# Nanobody swaps against a bacterial DUF4176 protein

The nanobody covered a patch of strands and loops on its target, a bacterial DUF4176 domain-containing protein. The strands presented several aromatic side chains, while the surrounding loops carried lysines and glutamates.

Target sequence: MKFLAIGSIVKLKKGEHLLMITSRLPLYNNEGNIGYFEYLACLYPEGFSEKESFFFNHDDIEEILFEGFESSQENDFQKHIEEVLPSIKYPRLTIL

Starting nanobody: EVQLLESGGGLVQPGGSLRLSCAASGRTSSITIMAWFRQAPGKERELVSEINSDGKINYADSVKGRFTISRDNSKNTLYLQMNSLKPEDTAVYYCNARVFTDSALIVYWGQGTLVTVSS

Predicted complex (target, then binder):
């Protein structure tokens, strides 16, 4: 599965706001049960805030408005994700 | 969007009590879980207590029997009653709210309120 690059701008299903992706495979501690979401994002155009964070998965995205910078470093990161994802010890968390 | 504002921190002697408040504003009806976290100097932020929308409450072992979380829905305010305070309870206390929408988990934090337990 190819992940969106950081800086990508998306709109979620039934979402009211645009979001900018800031991380791939963030961990989240759900009452002691550690899992991961595929993306962490902030509001676009407001940017990063320590007070508000959005966690979601690729299937939660309705529209991709802009794809972030695709460098050789990004391509290498994507390859690394593909290599490690099958062996991640934490479950993927879902919204539904 | 949800905004959280903590209050009630201060200096207290060991064995004393404080009551923290967290006023929530904005789209507060969407909040699924409210919680208190704390962060002592040089340590990671840790869960103190939480209450979900159906009223289920959890406490960290270190505070059970001494701290009581409660929520006043008419005022959109979360409380933490802290009794029998110990120097180990010294920390910045943060209010936290979690919103599960149809498509995202949204996590909100307040600015924190300092509690110092010292003679």
């Amino acid at each position: 599965m190819k992940f969106l690059a950081i800086g990508s701008i998306v709109k979620l299903k039934k979402g009211e706001h645009l979001l900018m992706i800031t991380s791939r495979l963030p961990l989240y501690n759900n009452e002691g049960n550690i899992g991961y979401f595929e993306y962490l994002a902030c509001l676009y155009p407001e940017g990063f805030s320590e007070k508000e964070s959005f966690f979601f998965n690729h299937d939660d995205i309705e529209e991709i408005l802009f794809e972030g910078f695709e460098s050789s470093q990004e391509n290498d990161f994507q390859k690394h994700i593909e290599e490690v994802l099958p062996s991640i010890k934490y479950p993927r968390l879902t919204i539904l | 969007e949800v905004q959280l504002l903590e209050s009630g921190g201060g200096l207290v002697q060991p064995g004393g009590s404080l009551r923290l408040s967290c006023a929530a504003s904005g789209r507060t009806s969407s909040i699924t879980i409210m919680a208190w976290f704390r962060q002592a100097p040089g340590k990671e932020r840790e869960l103190v207590s939480e209450i979900n929308s159906d009223g289920k409450i959890n406490y960290a072992d270190s505070v059970k029997g001494r701290f009581t979380i409660s929520r006043d829905n008419s005022k959109n305010t979360l409380y933490l009653q802290m009794n029998s305070l110990k120097p180990e309870d010294t920390a910045v206390y943060y209010c936290n709210a979690r919103v599960f929408t149809d498509s995202a988990l949204i996590v909100y934090w307040g600015q924190g309120t300092l509690v110092t337990v010292s003679s």

All structures and binding effects here were a prediction model's estimates, and none was measured. Residues are numbered sequentially along each chain, without an antibody numbering scheme. Each step applied one or two swaps to the baseline, the best nanobody up to that point.

## 1. Ile33Leu and Glu50Asp

With Ile33Leu in CDR1 and Glu50Asp in CDR2, predicted affinity decreased, and neither was kept. Position 33 only grazed target Glu31 either way. The shorter Asp50 lost its packing against that glutamate but left a negative charge nearby, possibly giving up contact without relieving repulsion.

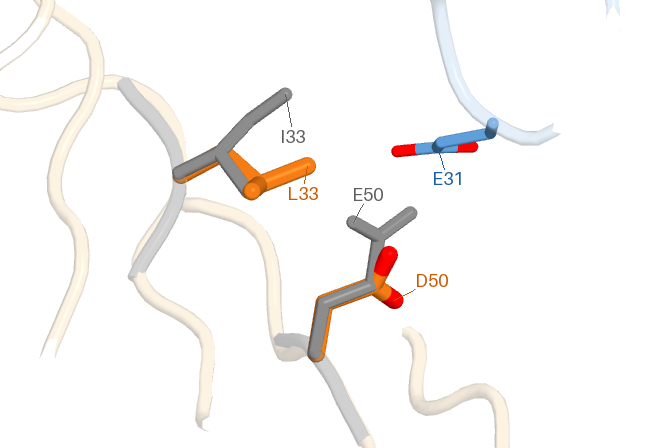
Ile33Leu and Glu50Asp near target Glu31, with old side chains in gray, new ones in orange and the target in blue. Throughout, dashed lines are the polar contacts of just the one model drawn; the description keeps to bonds found in a majority of the models.

## 2. Phe100Trp

Phe100Trp in CDR3 made the nanobody more likely to bind, by the model, and entered the baseline. Phenylalanine had made no consistent contact, whereas tryptophan lay against target Phe37 and Ile95, presumably because its larger ring system could reach this hydrophobic patch. Elsewhere, binder Ile33 replaced binder Glu50 in packing against target Glu31.

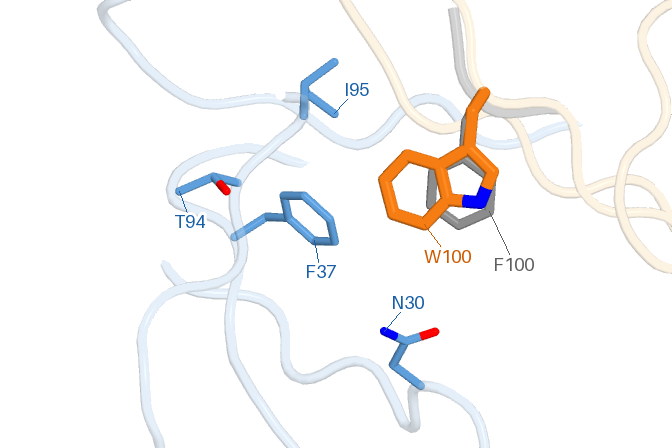
Phe100Trp with target Asn30, Phe37, Thr94 and Ile95.

## 3. Leu105Ile and Ile106Phe

Predicted affinity decreased sharply with Leu105Ile and Ile106Phe in CDR3, so the baseline stood. Leu105 had nestled among target Tyr28, Phe37 and Phe55, with Ile106 against target Phe54. The variant could not be placed reliably. Both swaps preserved hydrophobicity, suggesting that shape also mattered here.

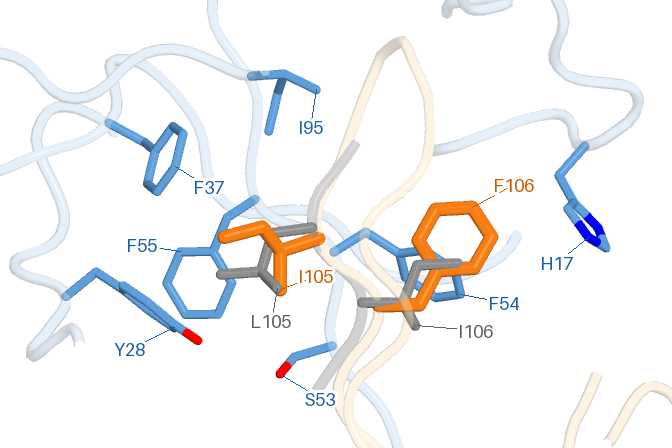
Leu105Ile and Ile106Phe among target Tyr28, Phe37, Phe54 and Phe55.

## 4. Arg98Tyr

By the model, Arg98Tyr in CDR3 left the nanobody much less likely to bind, and it was dropped. Arginine had rested against target Tyr28 and hydrogen-bonded to it; with tyrosine, no dependable complex emerged. A rigid ring probably could not reproduce the reach and bonding geometry of arginine.

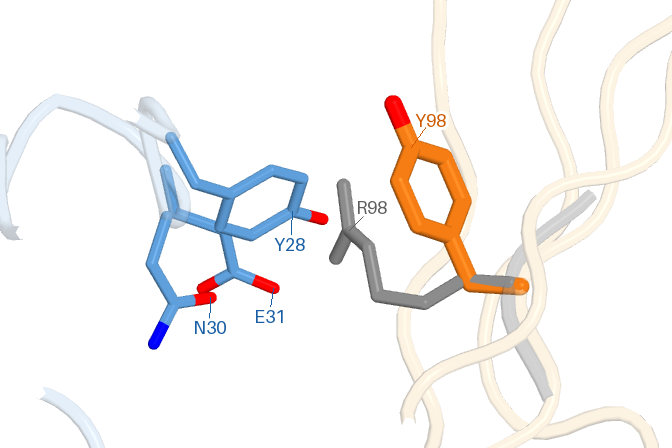
Arg98Tyr beside target Tyr28, Asn30 and Glu31.

## 5. Ser103Ala

Ser103Ala in CDR3 left predicted affinity essentially unchanged, and serine stayed. It had touched target Leu12 and Lys13 and hydrogen-bonded to the Lys13 backbone. Alanine lost that bond and touched target Leu12 and Lys14, so the bond was apparently either minor or offset by the new contact.

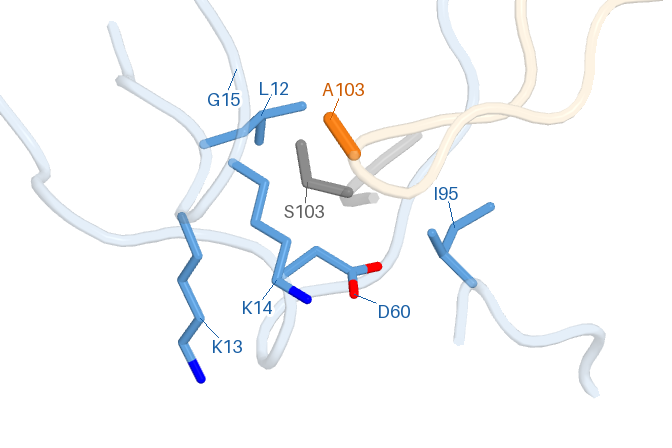
Ser103Ala beside target Leu12, Lys13 and Lys14.

## 6. Asn58Arg

Predicted affinity increased with Asn58Arg in CDR2, which was carried forward. Asparagine had no regular partner, but arginine reached target Glu31. A long, positive side chain plausibly suited this acidic loop, although the modelled contact was packing rather than a salt bridge.

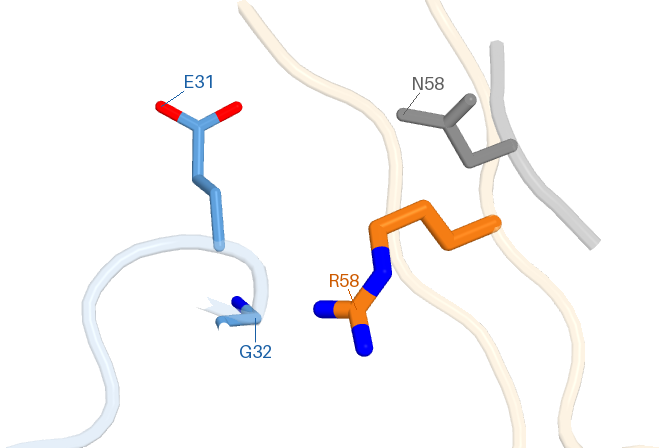
Asn58Arg with target Glu31 and Gly32.

## 7. Asp54Gly and Asp102Glu

Asp54Gly in CDR2 and Asp102Glu in CDR3 together increased predicted affinity, and both joined the baseline. Binder position 54 had no lasting contact before or after, and Glu102 kept the packing and salt bridge that aspartate had made with target Lys14. These contacts did not explain the gain.

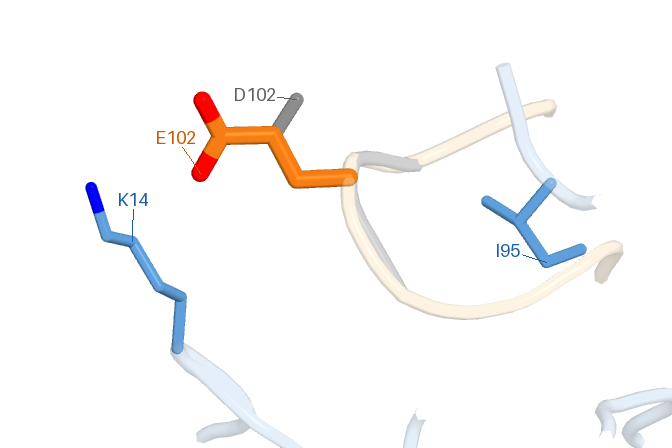
Asp102Glu with target Lys14 and Ile95.

## 8. Arg98Phe and Thr101Ile

The CDR3 pair Arg98Phe and Thr101Ile made binding far less likely, by the model, and was discarded. Thr101 had only brushed target Ile95, while Arg98 had hydrogen-bonded to target Tyr28. The new binding arrangement was uncertain, but step 4 suggested that losing the arginine could have been enough.

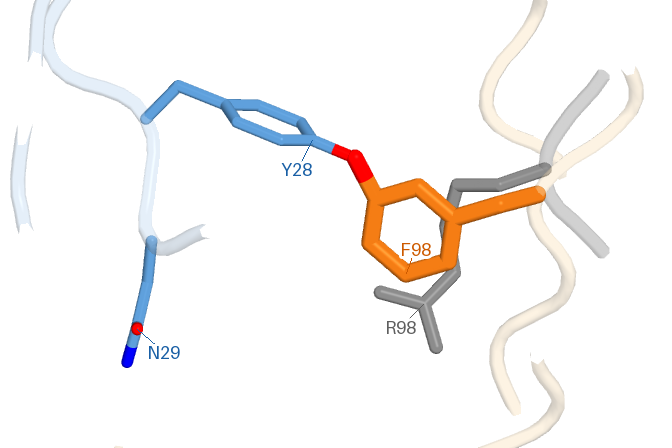
Arg98Phe beside target Tyr28 and Asn29.

## 9. Ala104Val and Ile106Met

Ala104Val and Ile106Met in CDR3 brought a large decrease in predicted affinity and were not retained. Valine firmed up alanine's faint contacts with target Leu12, Phe54 and Phe56, and methionine still met target Phe54. However, binder Arg98 lost its hydrogen bond to target Tyr28, and binder Ser103 its packing against target Leu12. The new side chains may have displaced the loop.

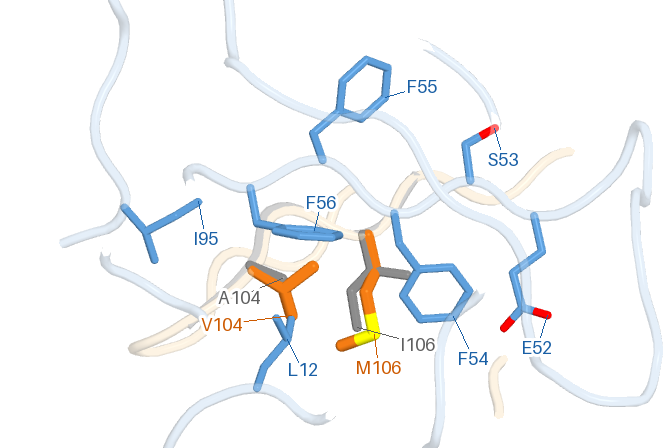
Ala104Val and Ile106Met with target Leu12, Phe54 and Phe56.

## 10. Trp100Phe and Ile106Thr

With Trp100Phe and Ile106Thr, the nanobody was far less likely to bind, by the model, and the baseline held. Trp100 had contacted target Phe37 and Ile95, and Ile106 target Phe54; the variant had no trustworthy placement. Reversing step 2 while making position 106 smaller and more polar probably removed useful hydrophobic surface.

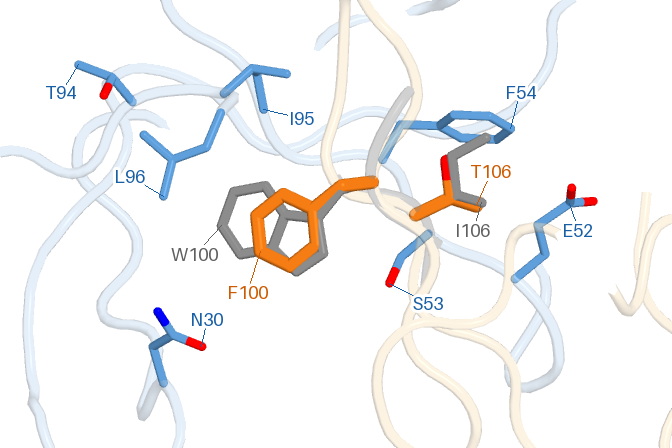
Trp100Phe and Ile106Thr with target Asn30, Phe54 and Ile95.

## 11. Arg27Tyr and Arg58Tyr

Arg27Tyr in CDR1 and Arg58Tyr in CDR2 decreased predicted affinity steeply, so both arginines stayed. Arg27 had formed a salt bridge with target Glu16, and Arg58 had leaned against target Glu31. Neither tyrosine held a contact, and binder Arg98 lost its hydrogen bond to target Tyr28. Removing positive charge opposite glutamates was a plausible cause.

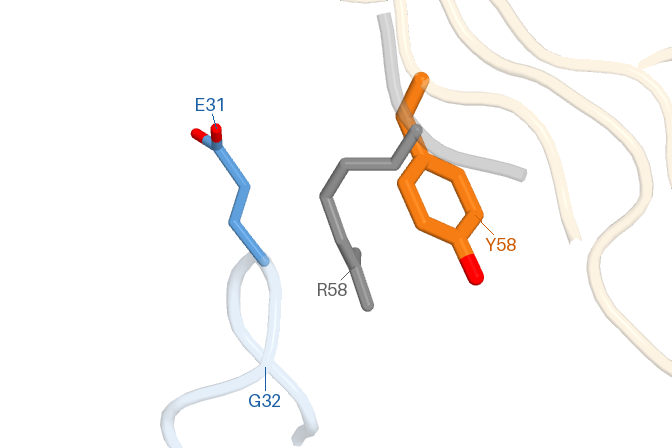
Arg58Tyr with target Glu31 and Gly32.

## 12. Arg58Lys and Trp100Ser

After Arg58Lys and Trp100Ser, the model judged binding much less likely, and the pair was set aside. Lysine kept the charge but merely skimmed target Glu31 and Gly32, while serine lost the contacts with target Phe37 and Ile95. Both positions seemed to benefit from reach and a broad side chain, though their contributions could not be separated.

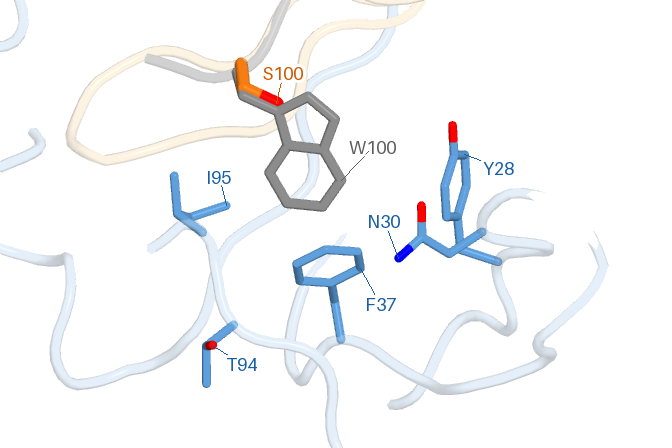
Trp100Ser with target Tyr28, Phe37 and Ile95.

## 13. Ser103Tyr and Val107Ala

Predicted affinity decreased with Ser103Tyr and Val107Ala in CDR3, leaving the baseline in place. Tyrosine touched target Leu12, Lys14 and Gly15 but lacked serine's bond to target Lys13. Ala107 kept the backbone hydrogen bond with target Ser53 and lost valine's contact with target Phe55. Given step 5, that lost packing or the bulk of tyrosine seemed likelier causes than the missing serine bond.

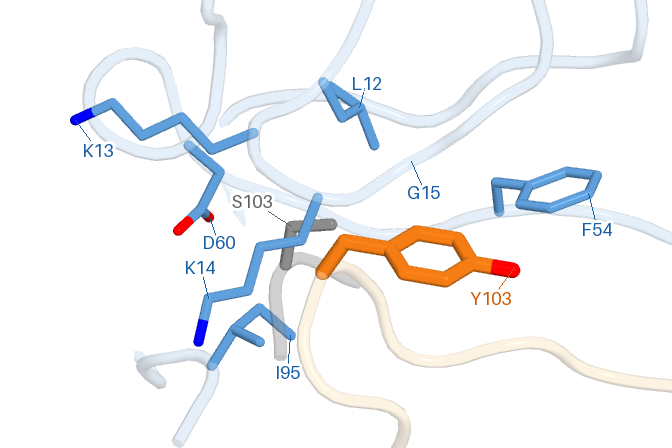
Ser103Tyr beside target Leu12, Lys13, Lys14 and Gly15.

## 14. Ser103Val and Val107Gln

Ser103Val with Val107Gln greatly decreased predicted affinity, and neither was adopted. Val103 touched target Leu12 through Gly15, without serine's hydrogen bond. Gln107 preserved the backbone bond to target Ser53 but, like alanine, lost contact with target Phe55. A polar amide may have been a poor match for that aromatic surface.

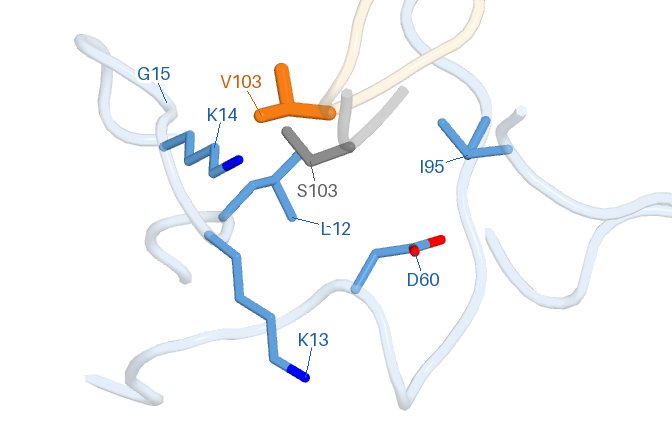
Ser103Val beside target Leu12, Lys13, Lys14 and Gly15.

## 15. Leu105Arg and Ile106Leu

Leu105Arg and Ile106Leu left the nanobody far less likely to bind, by the model, and were dropped. The original residues had sat against target Tyr28, Phe37, Phe54 and Phe55, and the variant yielded no reliable complex. Burying a charge among those rings was probably costly, although the altered branching at 106 may have contributed.

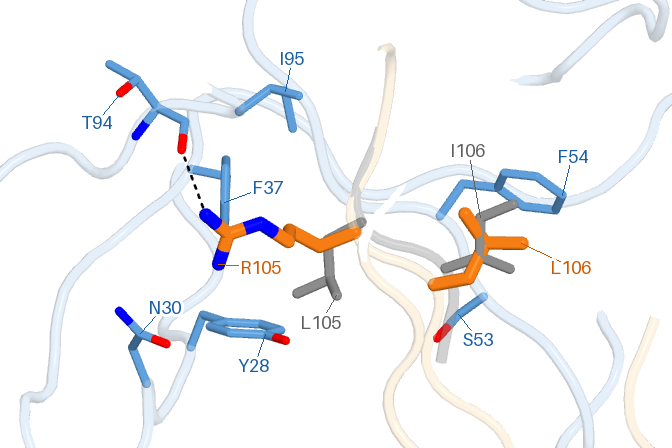
Leu105Arg and Ile106Leu with target Tyr28, Phe37 and Phe54.

## 16. Thr32Asn and Met34Thr

The CDR1 swaps Thr32Asn and Met34Thr increased predicted affinity and became part of the baseline. Neither position consistently touched the target before or after, so direct contacts offered no explanation. An effect on loop shape was possible.

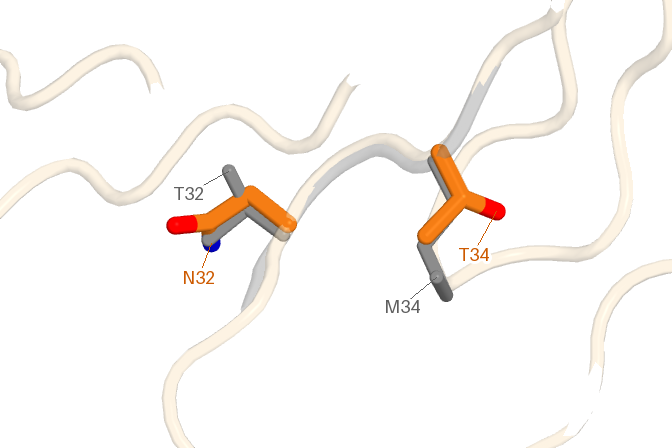
Thr32Asn and Met34Thr, with no target residue close enough to draw.

## 17. Arg58Pro and Leu105Ile

With Arg58Pro and Leu105Ile, predicted affinity decreased sharply, and the baseline was retained. Proline lost arginine's contact with target Glu31. Around that glutamate, binder Ile33 lost its packing, binder Asn52 traded a hydrogen bond for packing, and binder Ser53 gained hydrogen bonds. Ile105 kept the backbone bond to target Phe55 and still touched target Tyr28 and Phe37, but its side chain met target Ile95 instead of Phe55. Binder Trp100 also lost contact with target Phe37. Either disturbance could have driven the decrease.

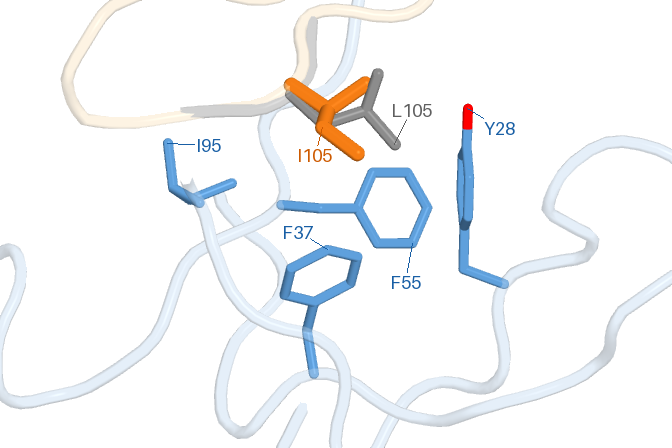
Leu105Ile among target Tyr28, Phe37, Phe55 and Ile95.

## The resulting design

The best design was the baseline from step 16, carrying Thr32Asn, Met34Thr, Asp54Gly, Asn58Arg, Phe100Trp and Asp102Glu. By the model, it was far more likely to bind than the starting nanobody, and its interface was predicted with confidence.

Final sequence: EVQLLESGGGLVQPGGSLRLSCAASGRTSSINITAWFRQAPGKERELVSEINSGGKIRYADSVKGRFTISRDNSKNTLYLQMNSLKPEDTAVYYCNARVWTESALIVYWGQGTLVTVSS

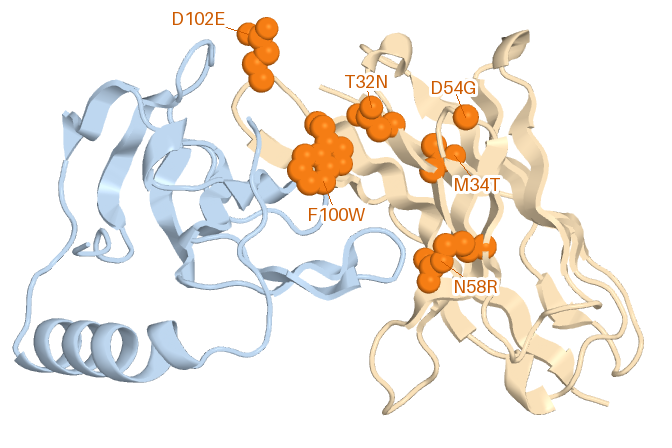
The final complex, with the target in pale blue, the binder in pale orange and side chains that differ from the start as orange spheres.

## What the predictions favored

CDR3 carried most of the modelled interface. Binder Leu105, Val107 and framework Trp109 formed backbone hydrogen bonds with target Phe55, Ser53 and Lys51, respectively. Around this pairing, the predictions favored closely fitting hydrophobic side chains: leucine at 105 among target Tyr28, Phe37 and Phe55, isoleucine at 106 against target Phe54, and valine at 107 against target Phe55. These preferences came from paired swaps only.

Single swaps supported arginine at 98 for target Tyr28, tryptophan at 100 for target Phe37 and Ile95, and arginine at 58 for target Glu31. An acidic residue at 102 maintained the salt bridge to target Lys14, and either serine or alanine suited 103. The salt bridge from binder Arg27 to target Glu16 was absent from the final interface, leaving its value uncertain.

The predictions argued against aromatic replacements at 98, smaller residues at 100, and changes in size, branching or polarity across 104 to 107, even where those changes added contacts.